Substitutions in a minibinder against the ribonuclease VapC

The target was the bacterial ribonuclease VapC.

Target sequence: MRNIVADTGPLVALFYRRDRDHARVRAFLRDTPCVLATTWLVATETWHLLPAAARLQWMRWIVNGGVAVFELAPEDPRAMLALLERHRDRPMDLADASLLVLADRLGVHEILTLDRADFDTYRLPGGTPFVQVL

Starting binder: NNNKLTYKDFLNAMYHHLSLAKEILVGDGDDDTEKYIKIIEEFLKELKKRSEKTYKKALKVLEKLKKGEISAEEALKRILKIIKEALKQ

All structures and outcomes here were computed, not measured, and real binding may differ.

Logged F10W/E46D: predicted affinity worsened. In the binder's first helix, Trp10 kept phenylalanine's contact with target Met1 and added Val35, but the shorter Asp46 in the second helix only grazed Met1. Binder His17 also shifted, losing target Leu29, Cys34 and a hydrogen bond to the Thr32 backbone. These losses may have outweighed the new packing.

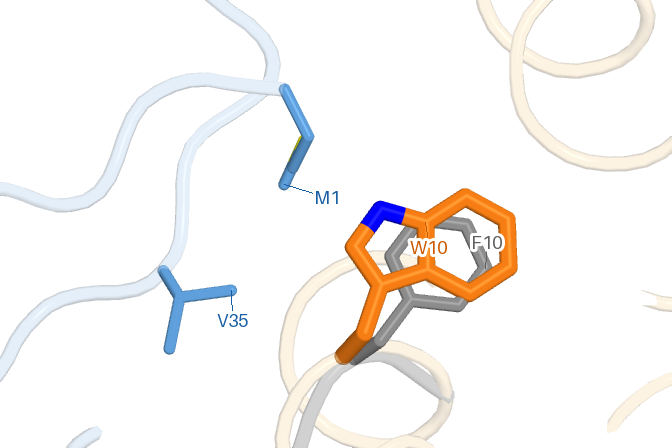
F10W beside target Met1 and Val35, with the old side chain gray, the new one orange and target residues blue. Only one of the repeated predictions is pictured each time, with dashes for its possible hydrogen bonds; only those that persist from model to model count as bonds in the text.

Following L5S/E46D, the modelled complex was far less stable, and the binder could not be placed reliably. Leu5, in the binder's N-terminal loop, had rested against target strand residues Asn3, Val35 and Phe70. A small, polar serine would cover that patch poorly, though Asp46 may have contributed too.

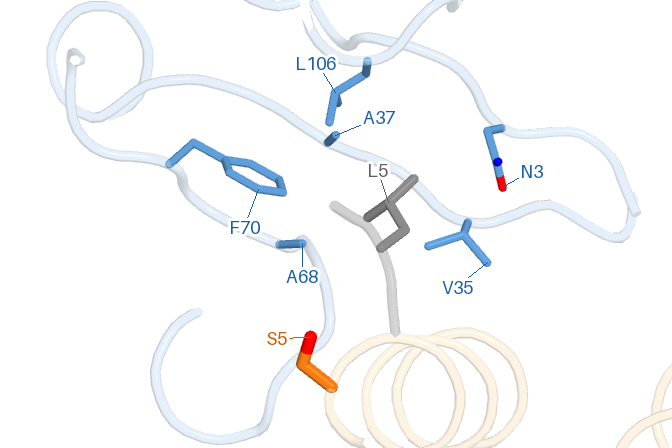
L5S laid onto the earlier design's pose, near target Asn3, Val35 and Phe70.

With A13V/L20F, recognition of the target was predicted to deteriorate sharply, and no dependable pose emerged. In the parent's first helix, Ala13 had met target Val35, while Leu20 lay against Arg26 and Leu29. Both substitutions added bulk, so crowding was plausible at either site.

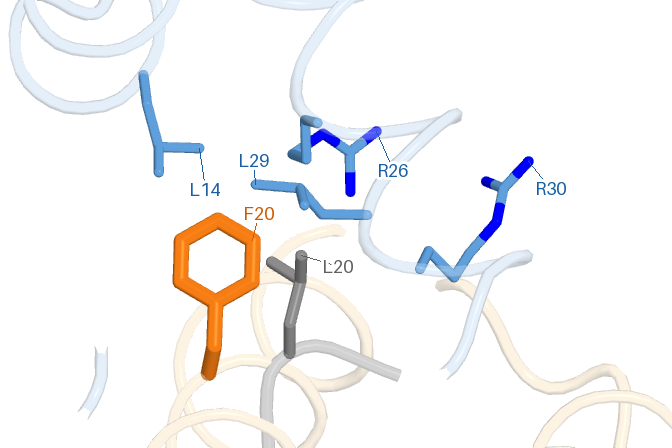
L20F with target Leu14, Arg26, Leu29 and Arg30.

The K8R/K35R variant was expected to bind more avidly than the parent, and replaced it. Binder position 8, in the first helix, had no lasting contact before or after. In the second helix, Arg35 remained near the like-charged target Arg30, as lysine had, but now packed against it and formed a salt bridge with Asp31. Binder Ile39 also reached Asp31. The contacts pointed to Arg35, although it was not tested alone.

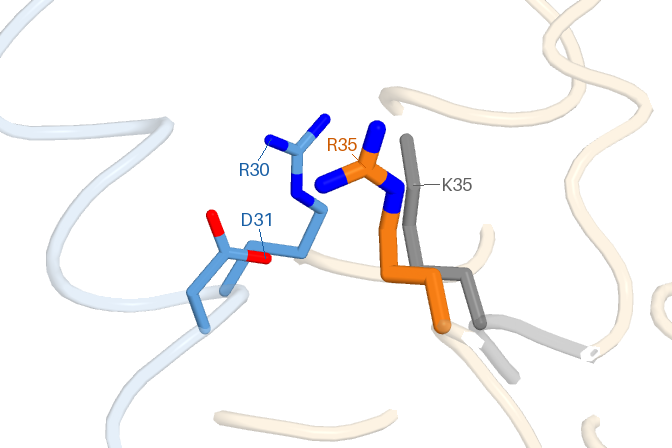
K35R with target Arg30 and Asp31.

For predicted binding, A21H was very harmful. Binder Ala21, in the first helix, had only brushed target Arg30, whereas histidine pressed against it and hydrogen-bonded to its backbone. However, binder Leu20 and Ile24 lost target Arg26, and His17 lost Leu29. The larger ring apparently levered its neighbours out of place.

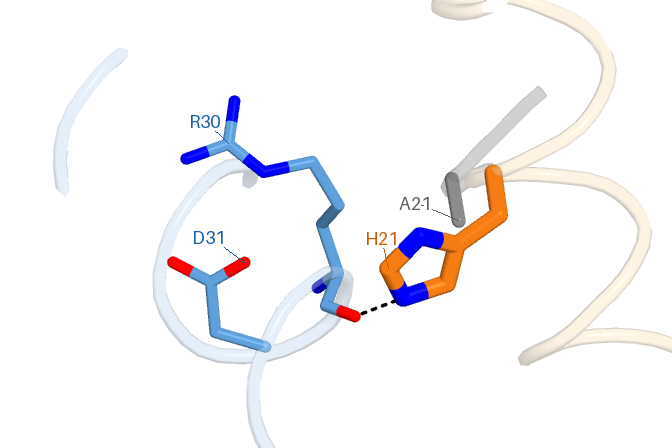
A21H with target Arg30 and Asp31.

F43W raised predicted affinity relative to the parent and was carried forward. In the binder's second helix, tryptophan met the same target residues as phenylalanine, Met1 and Pro33. Its broader ring may have covered these nonpolar side chains more fully. The gain came even though binder Arg35 lost its salt bridge to target Asp31.

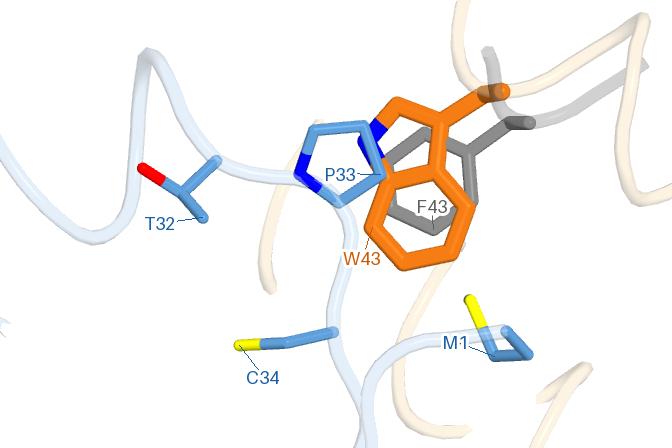
F43W with target Met1, Thr32, Pro33 and Cys34.

Logged L5A/D9Q/E46Y: computed affinity worsened. Binder Gln9, in the first helix, engaged target Val35 and hydrogen-bonded to the Gly65 backbone, where aspartate had made only glancing contacts. Binder Tyr46 still met target Met1. Ala5, however, lost leucine's hold on target Asn3, Val35 and Phe70, the likeliest cost.

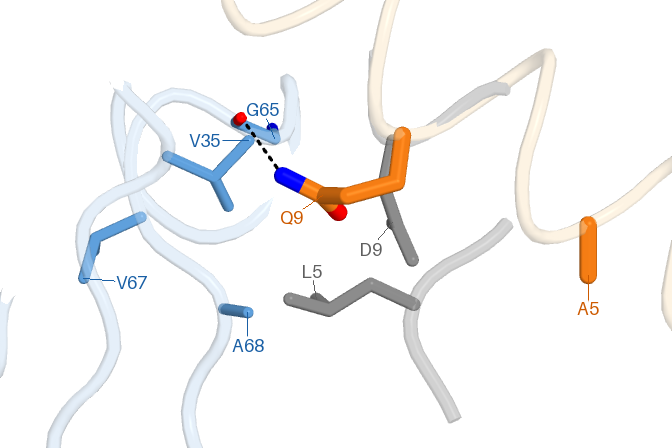
L5A and D9Q near target Val35, Gly65 and Ala68, with the old binder laid onto the new pose.

Following A13P/E23Y, the predicted complex was much less stable and its arrangement uncertain. Proline could have distorted the binder's first helix where it faced target Val35. Further along that helix, tyrosine removed the charge that had paired with target Arg26. The two effects could not be separated.

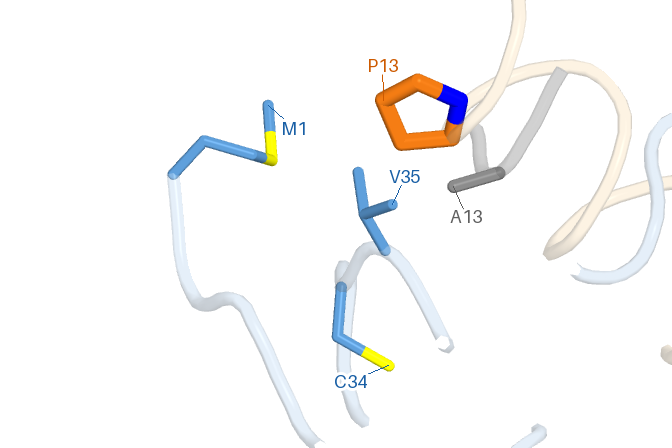
A13P with target Met1, Cys34 and Val35.

With R35M/E46M, recognition was expected to deteriorate. Binder Met35 kept the packing against target Arg30 without the nearby like charge. Binder Met46 met target Pro33 instead of Met1, and Trp43 also lost Met1. Uncovering that methionine may have mattered more than relieving the repulsion.

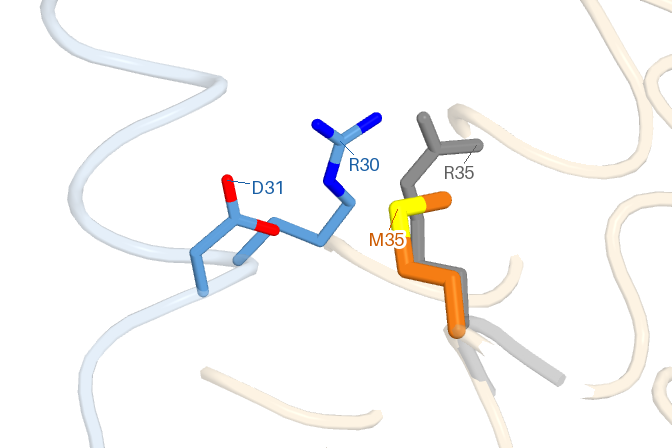
R35M with target Arg30 and Asp31.

The L5S/E46D variant, now made on the parent carrying Arg8, Arg35 and Trp43, was predicted to bind less avidly than that parent. This time a pose was obtained. Binder Asp46 still touched target Met1, but Ser5 held none of leucine's partners, again suggesting that the strand patch needed a larger nonpolar side chain.

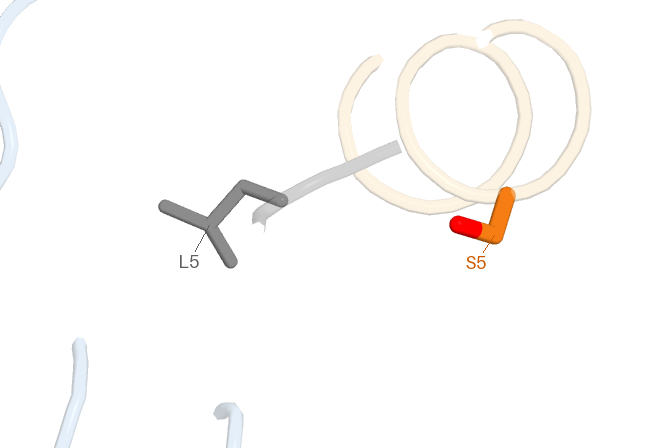
L5S with the old binder laid onto the new pose and no target residue close enough to be drawn.

For modelled binding, H17L/G27E/K38R was beneficial, and this variant became the parent. In the binder's first helix, Leu17 gave up histidine's hydrogen bonds to the target backbone but kept its packing against Leu29 and Cys34, both suitable partners for leucine. Glu27 added a salt bridge to target Arg26 where glycine had offered nothing. Binder position 38, in the second helix, stayed out of steady contact, while Arg35 regained its bridge to target Asp31. No substitution could be credited alone.

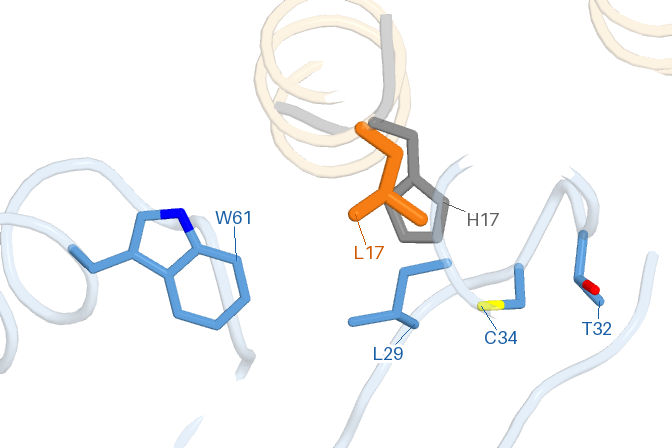
H17L with target Leu29, Thr32, Cys34 and Trp61.

L5Y/E27R lowered predicted affinity relative to the parent. Binder Tyr5 traded target Phe70 for Ala37, Leu106 and Val108, while Arg27 abandoned the salt bridge to target Arg26. Binder Leu17 also lost target Leu29. The charge reversal was a plausible cause, despite a new bridge from binder Asp30 to target Arg30.

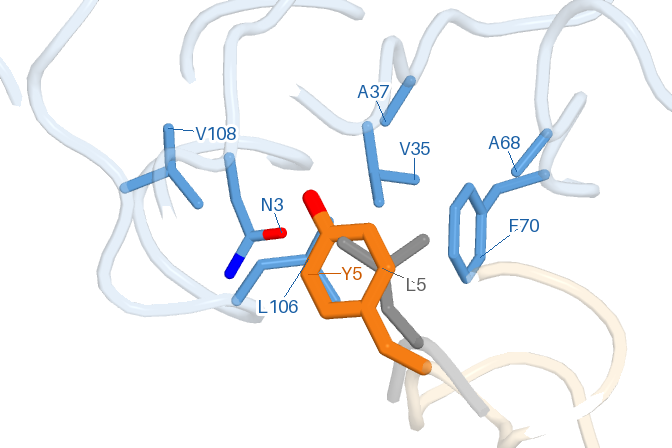
L5Y with target Asn3, Val35, Ala37, Phe70, Leu106 and Val108.

Logged N2D/R50H: predicted affinity was roughly maintained, and the parent was kept. Asp2 in the binder's loop skimmed target Phe70, as asparagine had. His50 in the second helix lost only arginine's faint touch on target Met1. Both positions appeared peripheral.

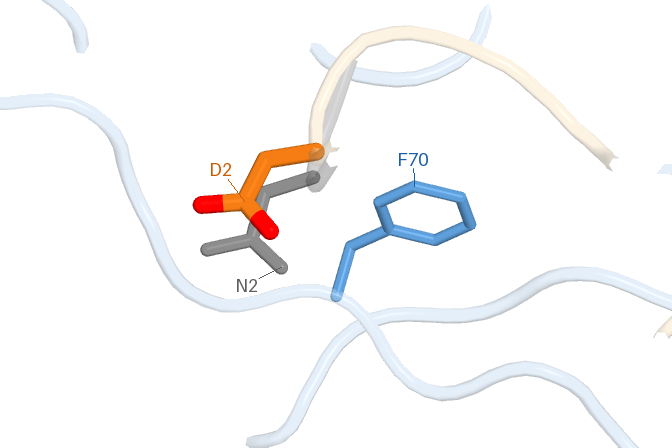
N2D beside target Phe70.

Following K4Y/E46I, the computed complex was about equally stable, and neither substitution was retained. Binder loop position 4 stayed at the fringe of target Phe70 and Leu106. Binder Ile46 kept contact with target Met1 but lost glutamate's hydrogen bond to its backbone, suggesting that this bond was dispensable. Binder Trp43 lost Met1 too, perhaps offset by new packing from Leu5 and Phe10.

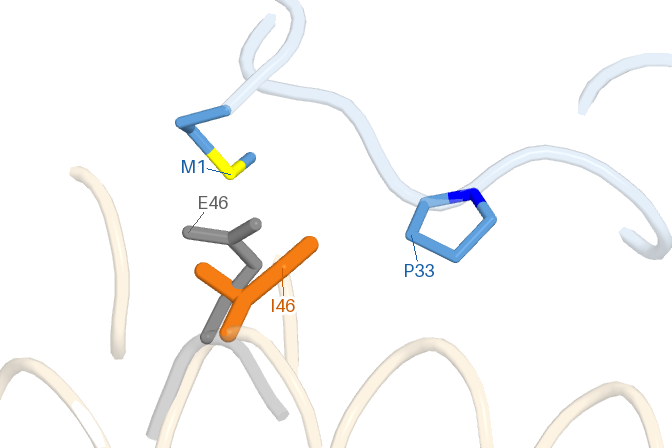
E46I with target Met1 and Pro33.

With N3V/E27Q/Y36F, recognition was predicted to deteriorate. Val3 in the binder's loop added target Phe70 and Leu106 to the existing Arg105 contact, and Phe36 in the second helix met target Arg30 as tyrosine had. Neutral Gln27, though, scarcely reached target Arg26. As with E27R, the missing salt bridge offered a likely explanation.

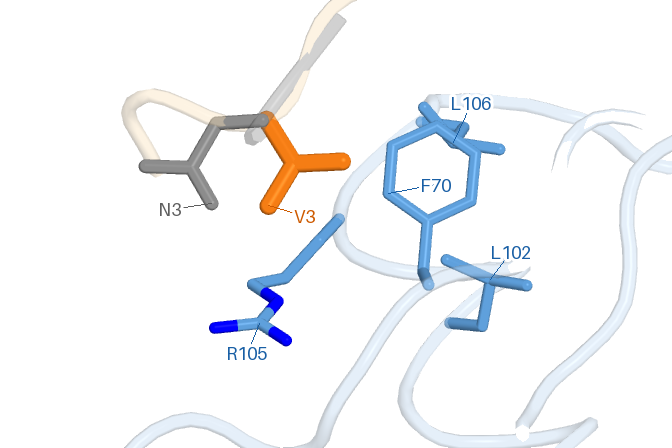
N3V with target Phe70, Leu102, Arg105 and Leu106.

The E42D variant was expected to bind about as avidly as the parent, which stayed in place. The shorter acid in the binder's second helix still lay against target Pro33, so glutamate's extra length seemed unnecessary.

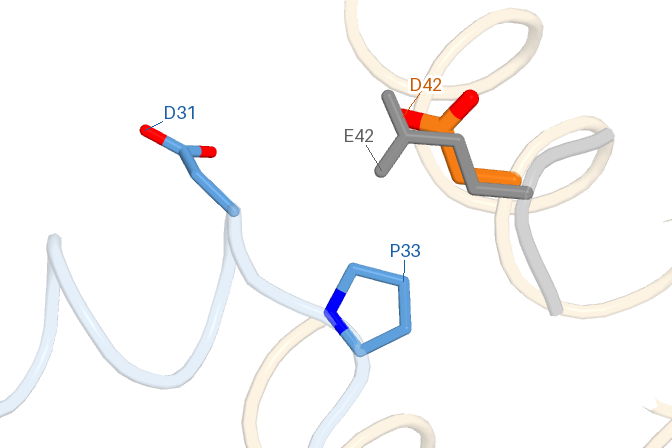
E42D with target Asp31 and Pro33.

For predicted binding, E23Q/E42N was essentially inconsequential and was not kept. Binder Gln23 exchanged a salt bridge with target Arg26 for a hydrogen bond, and Asn42 still met target Pro33. With binder Glu27 available to pair with Arg26, a neutral polar residue at 23 may have sufficed.

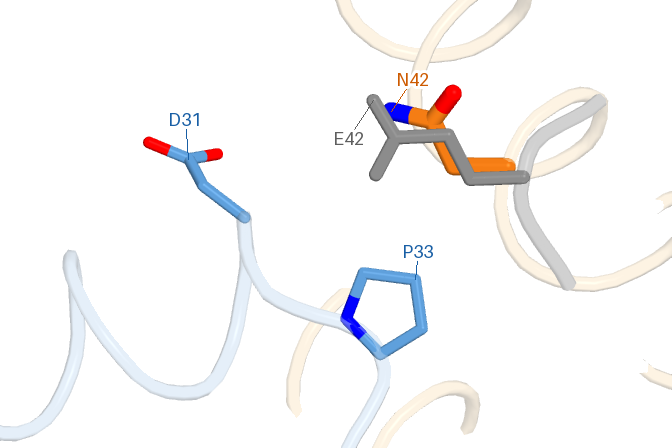
E42N with target Asp31 and Pro33.

D9W/W43L greatly lowered predicted affinity relative to the parent. Binder Trp9 settled against target Val35 and Ala68, but Leu5 lost Val35. Binder Leu43 kept target Pro33 without reaching Met1, while Tyr36 and Ile39 lost target Arg30 and Asp31, respectively. Crowding at position 9, reduced coverage at 43, or both could have unsettled the interface.

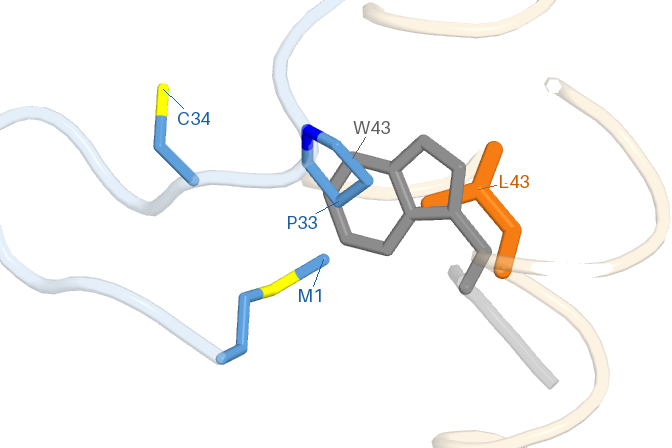
W43L with target Met1, Pro33 and Cys34.

The best design carried K8R/H17L/G27E/K35R/K38R/F43W. It was predicted to bind far better than the starting binder, with a confidently modelled interface.

Final binder: NNNKLTYRDFLNAMYHLLSLAKEILVEDGDDDTERYIRIIEEWLKELKKRSEKTYKKALKVLEKLKKGEISAEEALKRILKIIKEALKQ

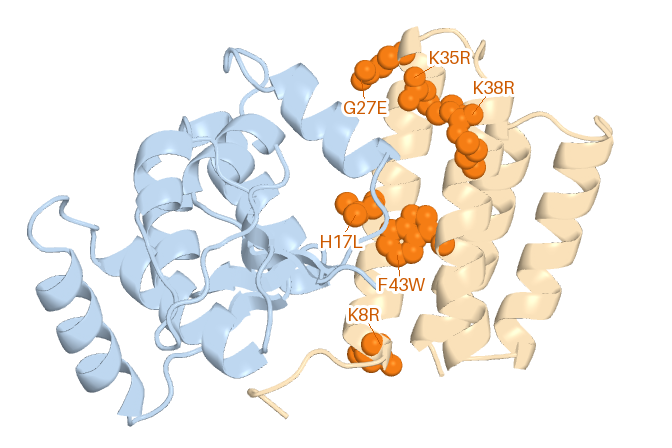
The whole final complex, with the target pale blue, the binder pale orange and side chains that differ from the start as orange spheres.

Overall, the predictions favored a binder that covered the target's nonpolar patches and complemented the charges on its adjoining helix. They favored leucine at binder position 5 against target Val35 and Phe70, leucine at 17 against Leu29 and Cys34, and tryptophan at 43 over Met1 and Pro33. Among the charged positions, they favored glutamate at 27 and an acid or amide at 23 facing target Arg26, with arginine at 35 reaching Asp31. Of these preferences, only Trp43 was established by a single substitution. Binder His16, against target Trp61, Asn64 and Gly66, and Ile24, against Arg26 and Arg30, also carried the interface but were never varied.

Binder positions 2, 4, 42 and 50 appeared tolerant. The predictions argued against histidine in place of the small Ala21 and, less directly, against shrinking Leu5 or Trp43, replacing Ala13 with valine or proline, enlarging Leu20, or removing the negative charge at 27. Extra contacts were no assurance of better predicted binding when existing ones were displaced.